# How a nanobody's side chains meet a thioredoxin domain-containing protein

The target is a thioredoxin domain-containing protein from Saccharomycetales; the sequence shown may be one domain of it.

Target sequence: MYSLARSIPRVQLTANVFRNSLRTYVAVGDKIPHTTVYEGSPGNEVDLAEETASGKSIVIGVPGAFSPGCSKSHVPGFIKNVRAFNDKGYQKFFVVAVNDAFVTKAWGDQLLESIAGQQIRFIADPSGAFTKDLDLLFDASKFFGNERSKRYALIVEDGEVKKTFVEPDNTSVEVSSAAKVLDEA

Starting nanobody, numbered sequentially from its first residue: EVQLVESGGGLVEAGGSLRLSCVASGLTDDTYHMAWFRQVPGQEREFVSHINLDSGITYYADSVKGRFTISRDNAKNAMYLQMNELKPDDTAVYYCAALEYFDYSPSDPENYSFWGQGTQVTVSS

The two are predicted to dock like this:
Amino acid sequence: MYSLARSIPRVQLTANVFRNSLRTYVAVGDKIPHTTVYEGSPGNEVDLAEETASGKSIVIGVPGAFSPGCSKSHVPGFIKNVRAFNDKGYQKFFVVAVNDAFVTKAWGDQLLESIAGQQIRFIADPSGAFTKDLDLLFDASKFFGNERSKRYALIVEDGEVKKTFVEPDNTSVEVSSAAKVLDEA
Amino acid sequence: EVQLVESGGGLVEAGGSLRLSCVASGLTDDTYHMAWFRQVPGQEREFVSHINLDSGITYYADSVKGRFTISRDNAKNAMYLQMNELKPDDTAVYYCAALEYFDYSPSDPENYSFWGQGTQVTVSS
């Protein structure tokens, strides 16, 4: 029984005791939150919980649209490997950044400029609320001037997180690279 | 300007150990990672290990995990690679490298701007 922040039934109300451990961020077994995000424009709302509710999906978080690691390595790795993921049944890909929708649209258009038919959608989390609900925000003031998403990838099947790949230093492209995710997909 | 000098290479029998050192000068606040790479002539440089200079987080190539240990001595501006249980396949020139970008892959040699001259490690059977 695992309501609110993994509440324990009647007893949890006072002790704040969760199951056998306290988590620092999204974990295997968690659901994708219904927190509103945006695609293409500030008025175009998306619910990633609904988008990932059936089938196999990859959710990718990045510290910032247009930053060098995101643009030259992390996201291009997924773009190049879409067919390999498709061979394993993964058909939906979402790149999430704590940026506004104008920025994420421009960024996605640039990355996909010469590649037709790509299944990768670029999602804006402008307030960071979706990323906060995953507990994946970090203080990126020295790089970006505000809170941003840790770099991560989630393997999601039928709305449930099956594997997490969260960068220990928040920003490098190492454990969450497309190659690493594909190997465990 | 960042300068890196490796030492500690040599000839060792299979199963033996070596400790490589990399003495750095000119590191700046923008230097986020240091790493060891290795290269066999005619092949591309291969990632061995890296360390984040702020957090101390370390990472290893699968081929060396459990046998090699990267460490750093901030007081001496030195990085080390302890290599145990050496195999003939570990024979290579070992390079120390420094990375000035926070969000690049530290395992990709093309992201590194500063390199030492290399030290030869030869593992005989």
């Amino acid at each position: 029984m695992y309501s609110l922040a993994r509440s324990i039934p009647r007893v949890q109300l006072t002790a704040n005791v969760f199951r056998n451990s306290l988590r620092t961020y999204v974990a295997v077994g968690d659901k994708i939150p219904h927190t509103t995000v945006y695609e293409g424009s500030p008025g175009n709302e998306v619910d990633l919980a609904e988008e990932t509710a059936s089938g196999k999906s990859i959710v990718i978080g990045v510290p910032g649209a247009f930053s060098p690691g995101c643009s030259k390595s992390h996201v291009p790795g997924f773009i190049k490997n879409v067919r390999a993921f498709n061979d394993k049944g993964y058909q939906k890909f979402f790149v999430v950044a704590v940026n506004d929708a104008f920025v994420t649209k421009a960024w996605g258009d640039q990355l996909l400029e010469s590649i037709a038919g790509q299944q990768i959608r670029f999602i804006a989390d402008p307030s960071g609320a979706f990323t906060k609900d995953l507990d994946l925000l970090f203080d990126a003031s020295k790089f970006f001037g505000n809170e941003r998403s840790k770099r991560y990838a989630l393997i999601v099947e039928d709305g449930e997180v099956k594997k997490t790949f969260v960068e220990p230093d928040n920003t490098s492209v190492e454990v969450s690279s497309a190659a690493k995710v594909l190997d465990e997909a | 300007e960042v300068q890196l000098v490796e030492s500690g290479g040599g000839l060792v029998e299979a199963g033996g150990s070596l400790r490589l050192s990399c003495v750095a000068s000119g590191l700046t606040d923008d230097t986020y990672h240091m790493a060891w790479f290795r290269q066999v002539p005619g092949q591309e440089r291969e990632f061995v290990s890296h360390i984040n200079l702020d957090s101390g987080i370390t990472y290893y190539a699968d081929s060396v995990k459990g046998r090699f240990t990267i460490s750093r001595d901030n007081a001496k501006n030195a990085m080390y690679l302890q290599m145990n249980e050496l195999k003939p396949d570990d024979t290579a020139v070992y390079y120390c490298a420094a990375l000035e970008y926070f969000d690049y892959s530290p395992s990709d040699p093309e992201n590194y701007s500063f390199w030492g001259q290399g030290t030869q490690v030869t593992v005989s059977s």

The structures described here are computed, and so is every effect on binding: none of them has been measured, and whether any of these designs really binds is unknown.

## 1. Glycine in place of Tyr104

The first mutant carries one substitution in CDR3, glycine in place of Tyr104. Predicted binding is improved, and the mutant becomes the best design so far. In the starting design, Tyr104 rests against the target's Pro68 and Gly69. Gly104 gives up that contact, but its backbone hydrogen-bonds with the backbone of the target's Val173. Nearby, the binder's Ser105 loses its contact with Val173. A likely reason for the gain is size: without a bulky side chain, the loop's backbone can come close to the target.

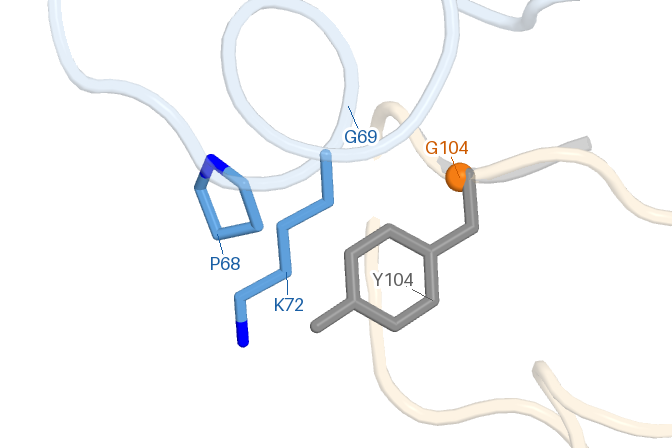
Glycine in place of Tyr104, with the old side chain in gray, the new residue in orange and the target's Pro68, Gly69 and Lys72 in blue. Here and below, any dashes link polar atoms that lie close in one sampled model; the description keeps to bonds found in a majority of the models.

## 2. Substitutions at positions 29, 33, 100 and 101

This mutant combines proline in place of Asp29 and tyrosine in place of His33, both in CDR1, with aspartate in place of Glu100 and serine in place of Tyr101, both in CDR3. Together they are predicted to be advantageous, and all four are carried forward. Positions 29 and 100 have no steady contact with the target before or after. Tyr101 only grazes the target's Lys72, and Ser101 does not reach it. The clearest change is at position 33. His33 hydrogen-bonds to the target's Asp169 and Ser172; Tyr33 keeps the bond to Asp169 and lies against Ser172. The binder's Asn52 also gains contact with Asp169, and the backbone of its Asp103 gains a hydrogen bond to the target's Arg151. Tyrosine's larger, still polar side chain may help, but the four effects cannot be separated.

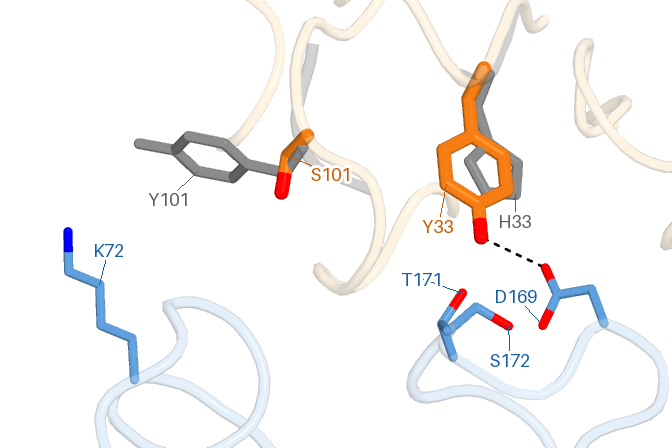
Tyrosine in place of His33 and serine in place of Tyr101, beside the target's Lys72, Asp169, Thr171 and Ser172.

## 3. Glycine in place of Pro106

Here the only substitution is glycine in place of Pro106, in CDR3. Predicted binding is reduced, so Pro106 stays. The proline lies against the target's Ser172 and Glu174. Gly106 loses that contact and makes a backbone hydrogen bond to Glu174 instead. Next to it, Ser105 trades its hydrogen bond to the target's Ser73 for contact with Val173, including a hydrogen bond to that residue's backbone. The new bonds do not seem to make up for the loss, perhaps because glycine has no side chain to fill the proline's place.

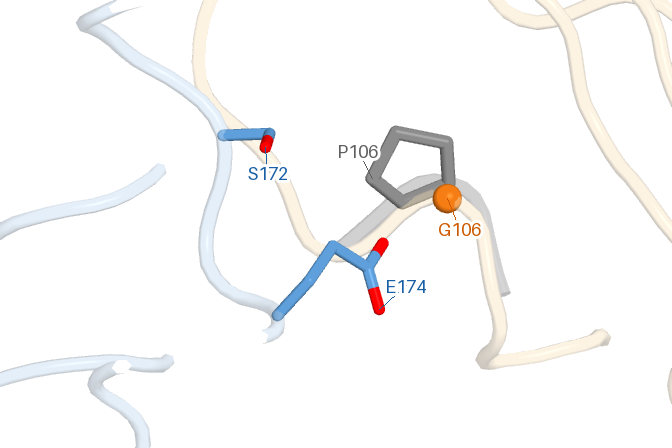
Glycine in place of Pro106, near the target's Ser172 and Glu174.

## 4. Leucine in place of Ser55

The next mutant has leucine in place of Ser55, in CDR2. Predicted binding is essentially unchanged, and the best design so far keeps its serine. Ser55 makes only slight contact with the target's Asp169, while Leu55 lies firmly against it. In exchange, Tyr33 loses its contact with Ser172, and Asn52 loses both its hydrogen bond to Asp169 and its contact there. A nonpolar side chain probably gains little from a charged aspartate.

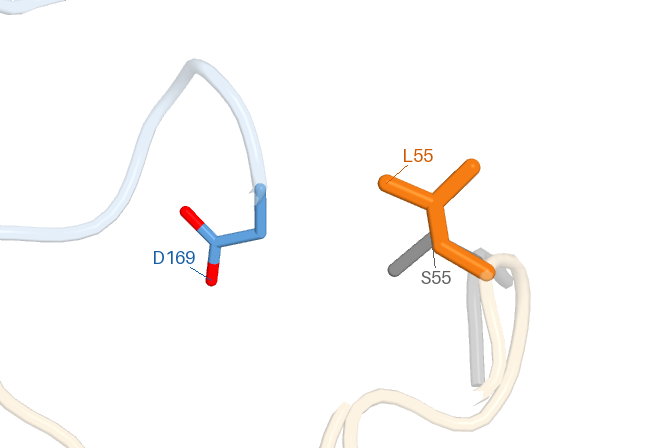
Leucine in place of Ser55, beside the target's Asp169.

## 5. Substitutions at positions 33, 102, 103 and 104

Four substitutions come together: valine in place of Tyr33 in CDR1, then tyrosine in place of Phe102, tryptophan in place of Asp103 and asparagine in place of Gly104 in CDR3. The set is predicted to be severely damaging, and none is kept. The mutant's model is too uncertain for new contacts to be read, but what is at stake is clear. Phe102 sits against the target's Phe143, Phe144 and Thr171. Asp103 forms a salt bridge with Arg151 and hydrogen-bonds to Ser67 and to the backbone of Gly69. Tryptophan is bulky and uncharged, so it cannot replace that salt bridge. How much each substitution contributes remains open.

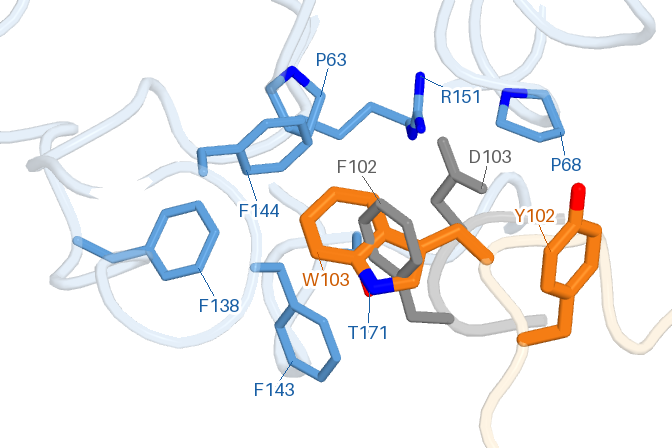
Tryptophan in place of Asp103 and tyrosine in place of Phe102, among target residues including Phe143, Phe144, Arg151 and Thr171.

## 6. Substitutions at positions 59, 102, 103 and 105

This mutant has glutamine in place of Tyr59 in CDR2, and glutamate in place of Phe102, leucine in place of Asp103 and tyrosine in place of Ser105 in CDR3. Predicted binding is strongly reduced, and the best design so far stands. Again the modelled interface is not reliable enough to show replacement contacts. Tyr59 lies against the target's Glu174, and Ser105 hydrogen-bonds to Ser73. One plausible problem is polarity: Glu102 would bring a negative charge to the place where Phe102 meets two target phenylalanines. The other three substitutions may matter as much.

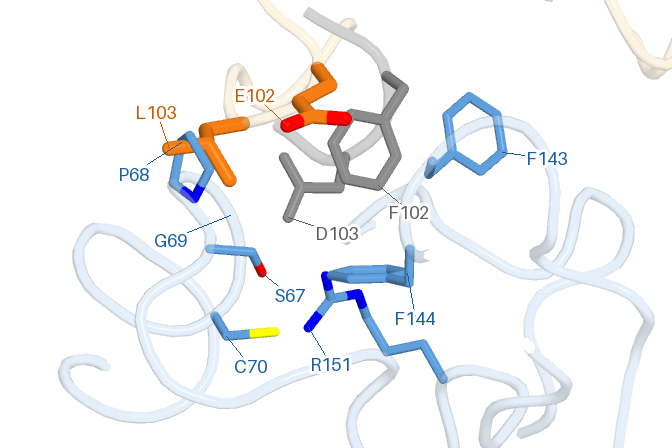
Leucine in place of Asp103 and glutamate in place of Phe102, laid onto the earlier design's pose near target residues including Phe143, Phe144 and Arg151.

## 7. Proline in place of Ser105 and arginine in place of Ser107

Two CDR3 serines change at once, with proline in place of Ser105 and arginine in place of Ser107. The pair is predicted to be highly damaging and is not kept. Ser105 hydrogen-bonds to the target's Ser73, while Ser107 hydrogen-bonds to Glu174 through both its side chain and its backbone. No trustworthy new contacts emerge. Arginine's positive charge might be expected to suit Glu174, so charge does not explain the result; arginine's much greater size may.

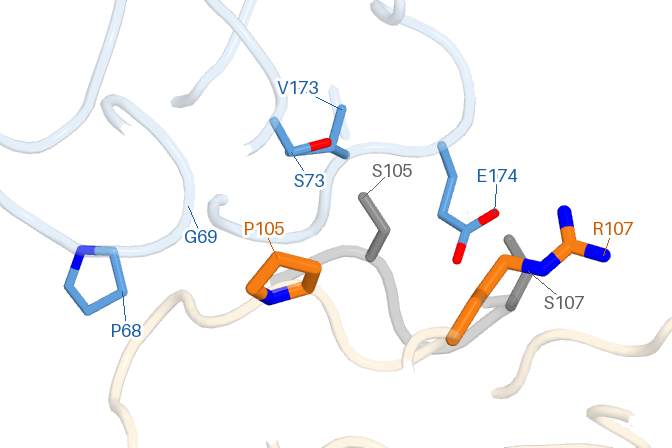
Proline in place of Ser105 and arginine in place of Ser107, near target residues including Ser73, Val173 and Glu174.

## 8. Substitutions at positions 54, 57, 102 and 103

In CDR2, glutamate stands in place of Asp54 and phenylalanine in place of Ile57; in CDR3, tryptophan stands in place of Phe102 and leucine in place of Asp103. Predicted binding falls sharply, and all four are dropped. Asp54 forms a salt bridge with the target's Lys142, and Ile57 rests against Pro168 and Asp169. The model does not settle on an interface for the mutant. Leu103 has no charge to offer Arg151, which is a likely part of the trouble, though the other substitutions cannot be cleared.

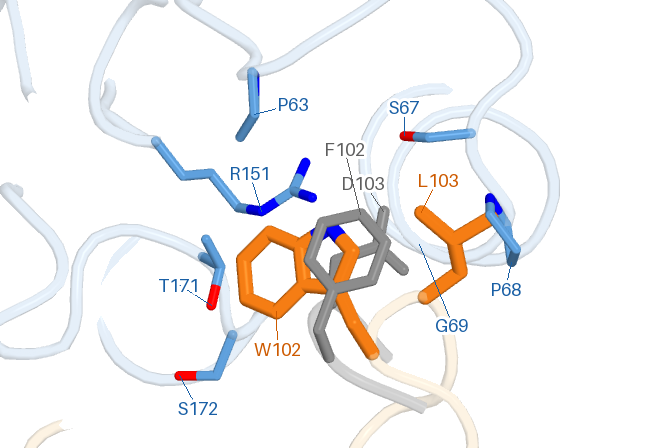
Leucine in place of Asp103 and tryptophan in place of Phe102, laid onto the earlier design's pose near target residues including Ser67, Gly69 and Arg151.

## 9. Methionine in place of Ser105 and alanine in place of Pro106

This mutant pairs methionine in place of Ser105 with alanine in place of Pro106, both in CDR3. Predicted binding is improved, and both substitutions join the best design so far. Ser105's hydrogen bond to the target's Ser73 is gone, and Met105 lies against Val173 instead. Ala106 gives up the proline's contact with Ser172 and Glu174 for a backbone hydrogen bond to Glu174. The match between two nonpolar side chains, Met105 and Val173, probably helps, but neither substitution is tested alone.

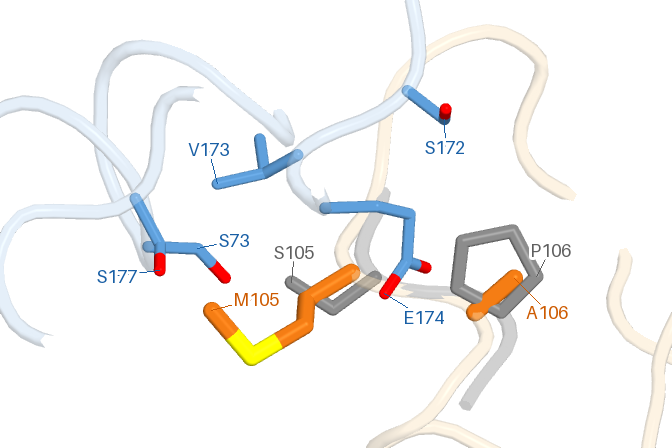
Methionine in place of Ser105 and alanine in place of Pro106, near target residues including Ser73, Val173 and Glu174.

## 10. Substitutions at positions 32, 59, 104 and 107

The substitutions are arginine in place of Tyr32 in CDR1, isoleucine in place of Tyr59 in CDR2, and alanine in place of Gly104 and lysine in place of Ser107 in CDR3. As a group they are predicted to be severely damaging, and the best design so far is kept. Tyr32 lies against the target's Phe143. Arg32 replaces an aromatic partner with a charged one, which may suit that phenylalanine poorly. The mutant's own contacts cannot be read with confidence, and the blame cannot be divided.

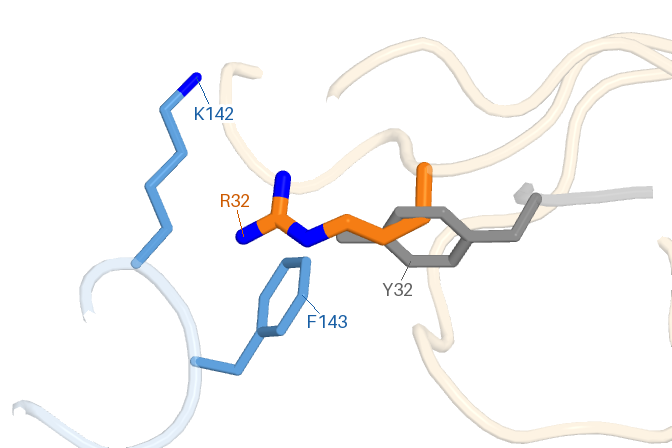
Arginine in place of Tyr32, near the target's Lys142 and Phe143.

## 11. Glycine in place of Asn52

A single CDR2 substitution puts glycine in place of Asn52. Predicted binding is strongly reduced, and Asn52 is retained. Its side chain hydrogen-bonds to the target's Asp169, and glycine has no side chain to do the same. That loss is a reasonable explanation, but perhaps not a full one: the Leu55 mutant also lost this bond, at no predicted cost. The model of the glycine mutant is too uncertain to say more.

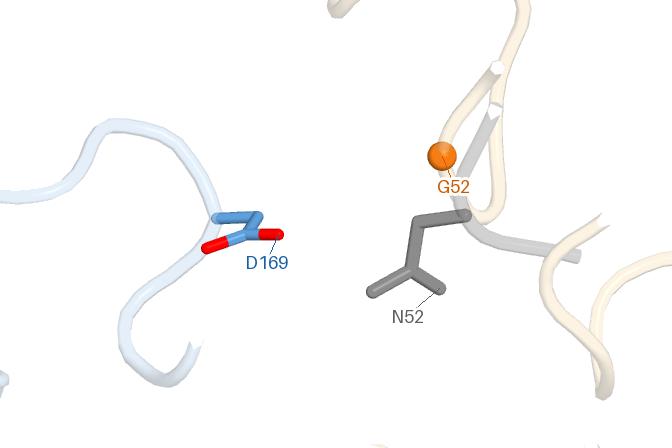
Glycine in place of Asn52, beside the target's Asp169.

## 12. Aspartate in place of Glu110

In CDR3, aspartate takes the place of Glu110. The substitution is predicted to be tolerated, with no real change in binding, and it is not carried forward. Neither side chain has a steady contact with the target. Both are negatively charged and differ only modestly in size, which fits the flat result.

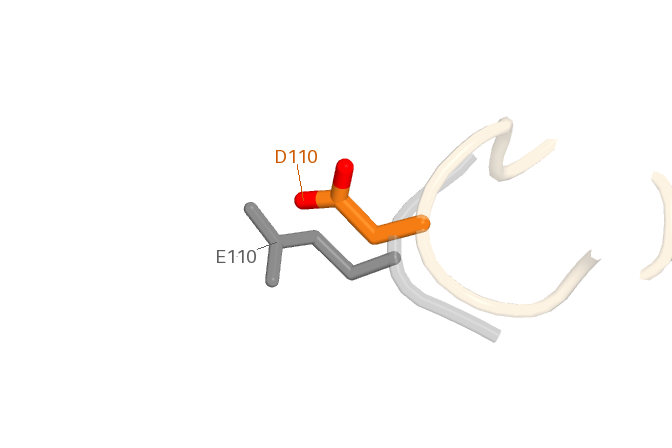
Aspartate in place of Glu110, with no target residue close enough to be drawn.

## 13. Tyrosine in place of Asp103

Position 103 now changes alone, with tyrosine in place of Asp103. Predicted binding drops severely, and the aspartate stays. Asp103 bridges to the target's Arg151 and hydrogen-bonds to Ser67 and to the backbone of Gly69, all from one small, charged side chain. Tyrosine is larger and lacks the negative charge, so the salt bridge is lost. No dependable contacts replace it.

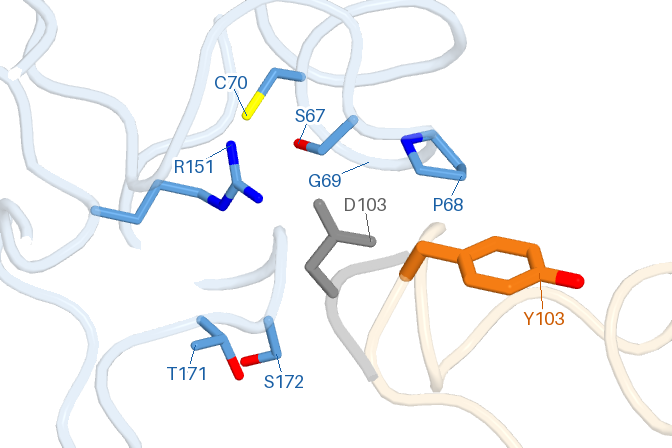
Tyrosine in place of Asp103, near target residues including Ser67, Gly69 and Arg151.

## 14. Tryptophan in place of Tyr59

This mutant has tryptophan in place of Tyr59, in CDR2. Predicted binding is strongly reduced, so Tyr59 remains. Yet Trp59 still lies against the target's Glu174 and adds contact with Val175. The only listed loss is that the binder's His50 no longer rests against Glu174. These contacts do not account for so large a drop.

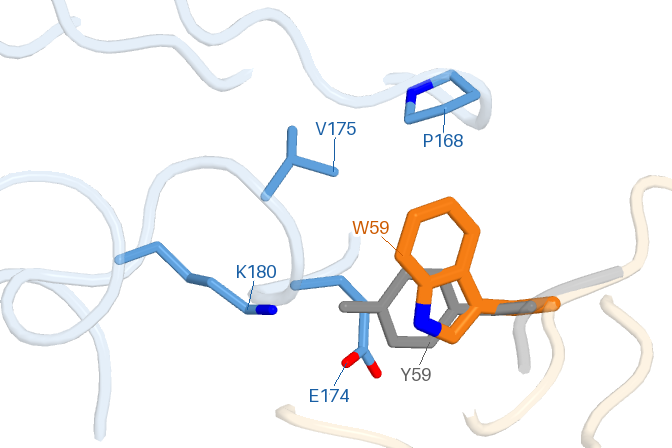
Tryptophan in place of Tyr59, near the target's Pro168, Glu174, Val175 and Lys180.

## 15. Substitutions at positions 32, 103, 104 and 107

Valine stands in place of Tyr32 in CDR1, with asparagine in place of Asp103, isoleucine in place of Gly104 and threonine in place of Ser107 in CDR3. The combination is predicted to be highly damaging, and nothing from it is kept. Asparagine is close to aspartate in size but has no charge, so it cannot form the salt bridge with the target's Arg151. That probably contributes, alongside unknown shares from the other three. The mutant's interface is not modelled reliably.

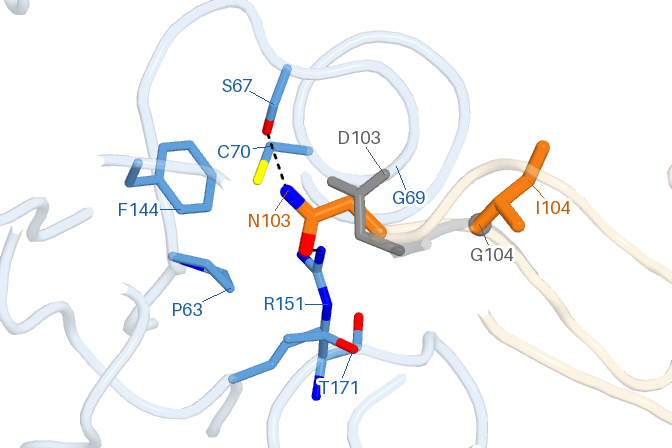
Asparagine in place of Asp103 and isoleucine in place of Gly104, near target residues including Ser67, Gly69 and Arg151.

## 16. Methionine in place of Tyr112

The substitution is methionine in place of Tyr112, late in CDR3. Predicted binding is improved, and the mutant becomes the best design so far. Neither side chain steadily touches the target, so any benefit must be indirect. Elsewhere, Tyr33 gains hydrogen bonds to the target's Thr171 and Ser172, and Phe102 gains contact with Ser67, while the backbone of Asp103 loses its hydrogen bond to Arg151. How position 112 brings this about is not clear from the contacts.

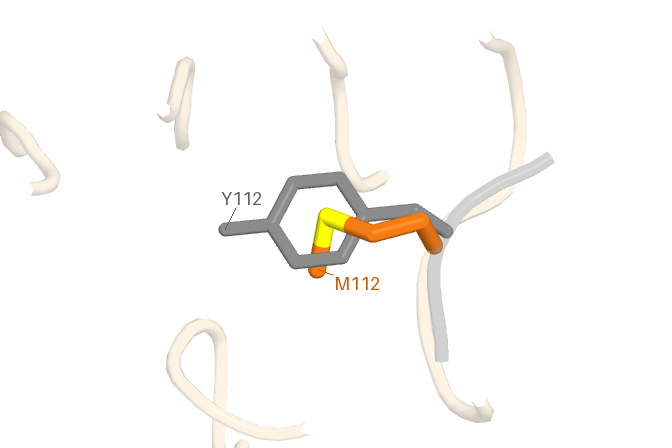
Methionine in place of Tyr112, with no target residue close enough to be drawn.

## The best design overall

The best design overall is the Met112 mutant, whose predicted binding is far better than the starting design's. It carries Pro29, Tyr33, Asp100, Ser101, Gly104, Met105, Ala106 and Met112, and its interface is modelled with confidence.

Final sequence: EVQLVESGGGLVEAGGSLRLSCVASGLTPDTYYMAWFRQVPGQEREFVSHINLDSGITYYADSVKGRFTISRDNAKNAMYLQMNELKPDDTAVYYCAALDSFDGMASDPENMSFWGQGTQVTVSS

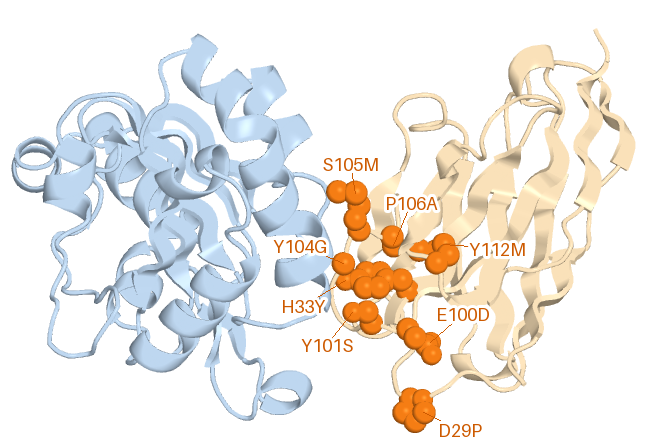
The whole final complex, with the target in pale blue, the nanobody in pale orange and the side chains that differ from the start as orange spheres.

## What this target wants from a binder

The predictions favor an aspartate at position 103 above all. It meets the target's Arg151, Ser67 and Gly69 together, and every replacement tried there coincides with a severe predicted loss, including tyrosine on its own. A small, negatively charged side chain is the safe choice.

In CDR2, the predictions favor keeping Asn52, which can hydrogen-bond to the target's Asp169, and Tyr59, which lies against Glu174. Glycine at 52 and tryptophan at 59 are each damaging alone, so even another aromatic is not a safe swap at 59. Asp54 and Ile57 suit Lys142 and Pro168 as they are, though their replacements were only tried within a larger failing group.

Aromatic side chains at 32 and 102 suit the target's phenylalanines, Phe143 and Phe144. The evidence is weaker here, since every change at these positions came with others. Tyrosine at 33 looks favorable with the same caution.

Along the rest of CDR3, the predictions favor glycine at 104, where the backbone meets Val173. Larger residues there appear only in failing groups. A nonpolar methionine at 105 and a small alanine at 106 work as a pair, whereas glycine at 106 alone is unfavorable. Serine at 107 is best left to hold Glu174, because arginine, lysine and threonine all appear in damaging combinations.

Finally, a residue need not touch the target to matter: position 112 improves the prediction from outside the interface, while 55 and 110 tolerate the changes tried. What to avoid is bulk or lost charge at 103, and broad changes that disturb several anchoring residues at once.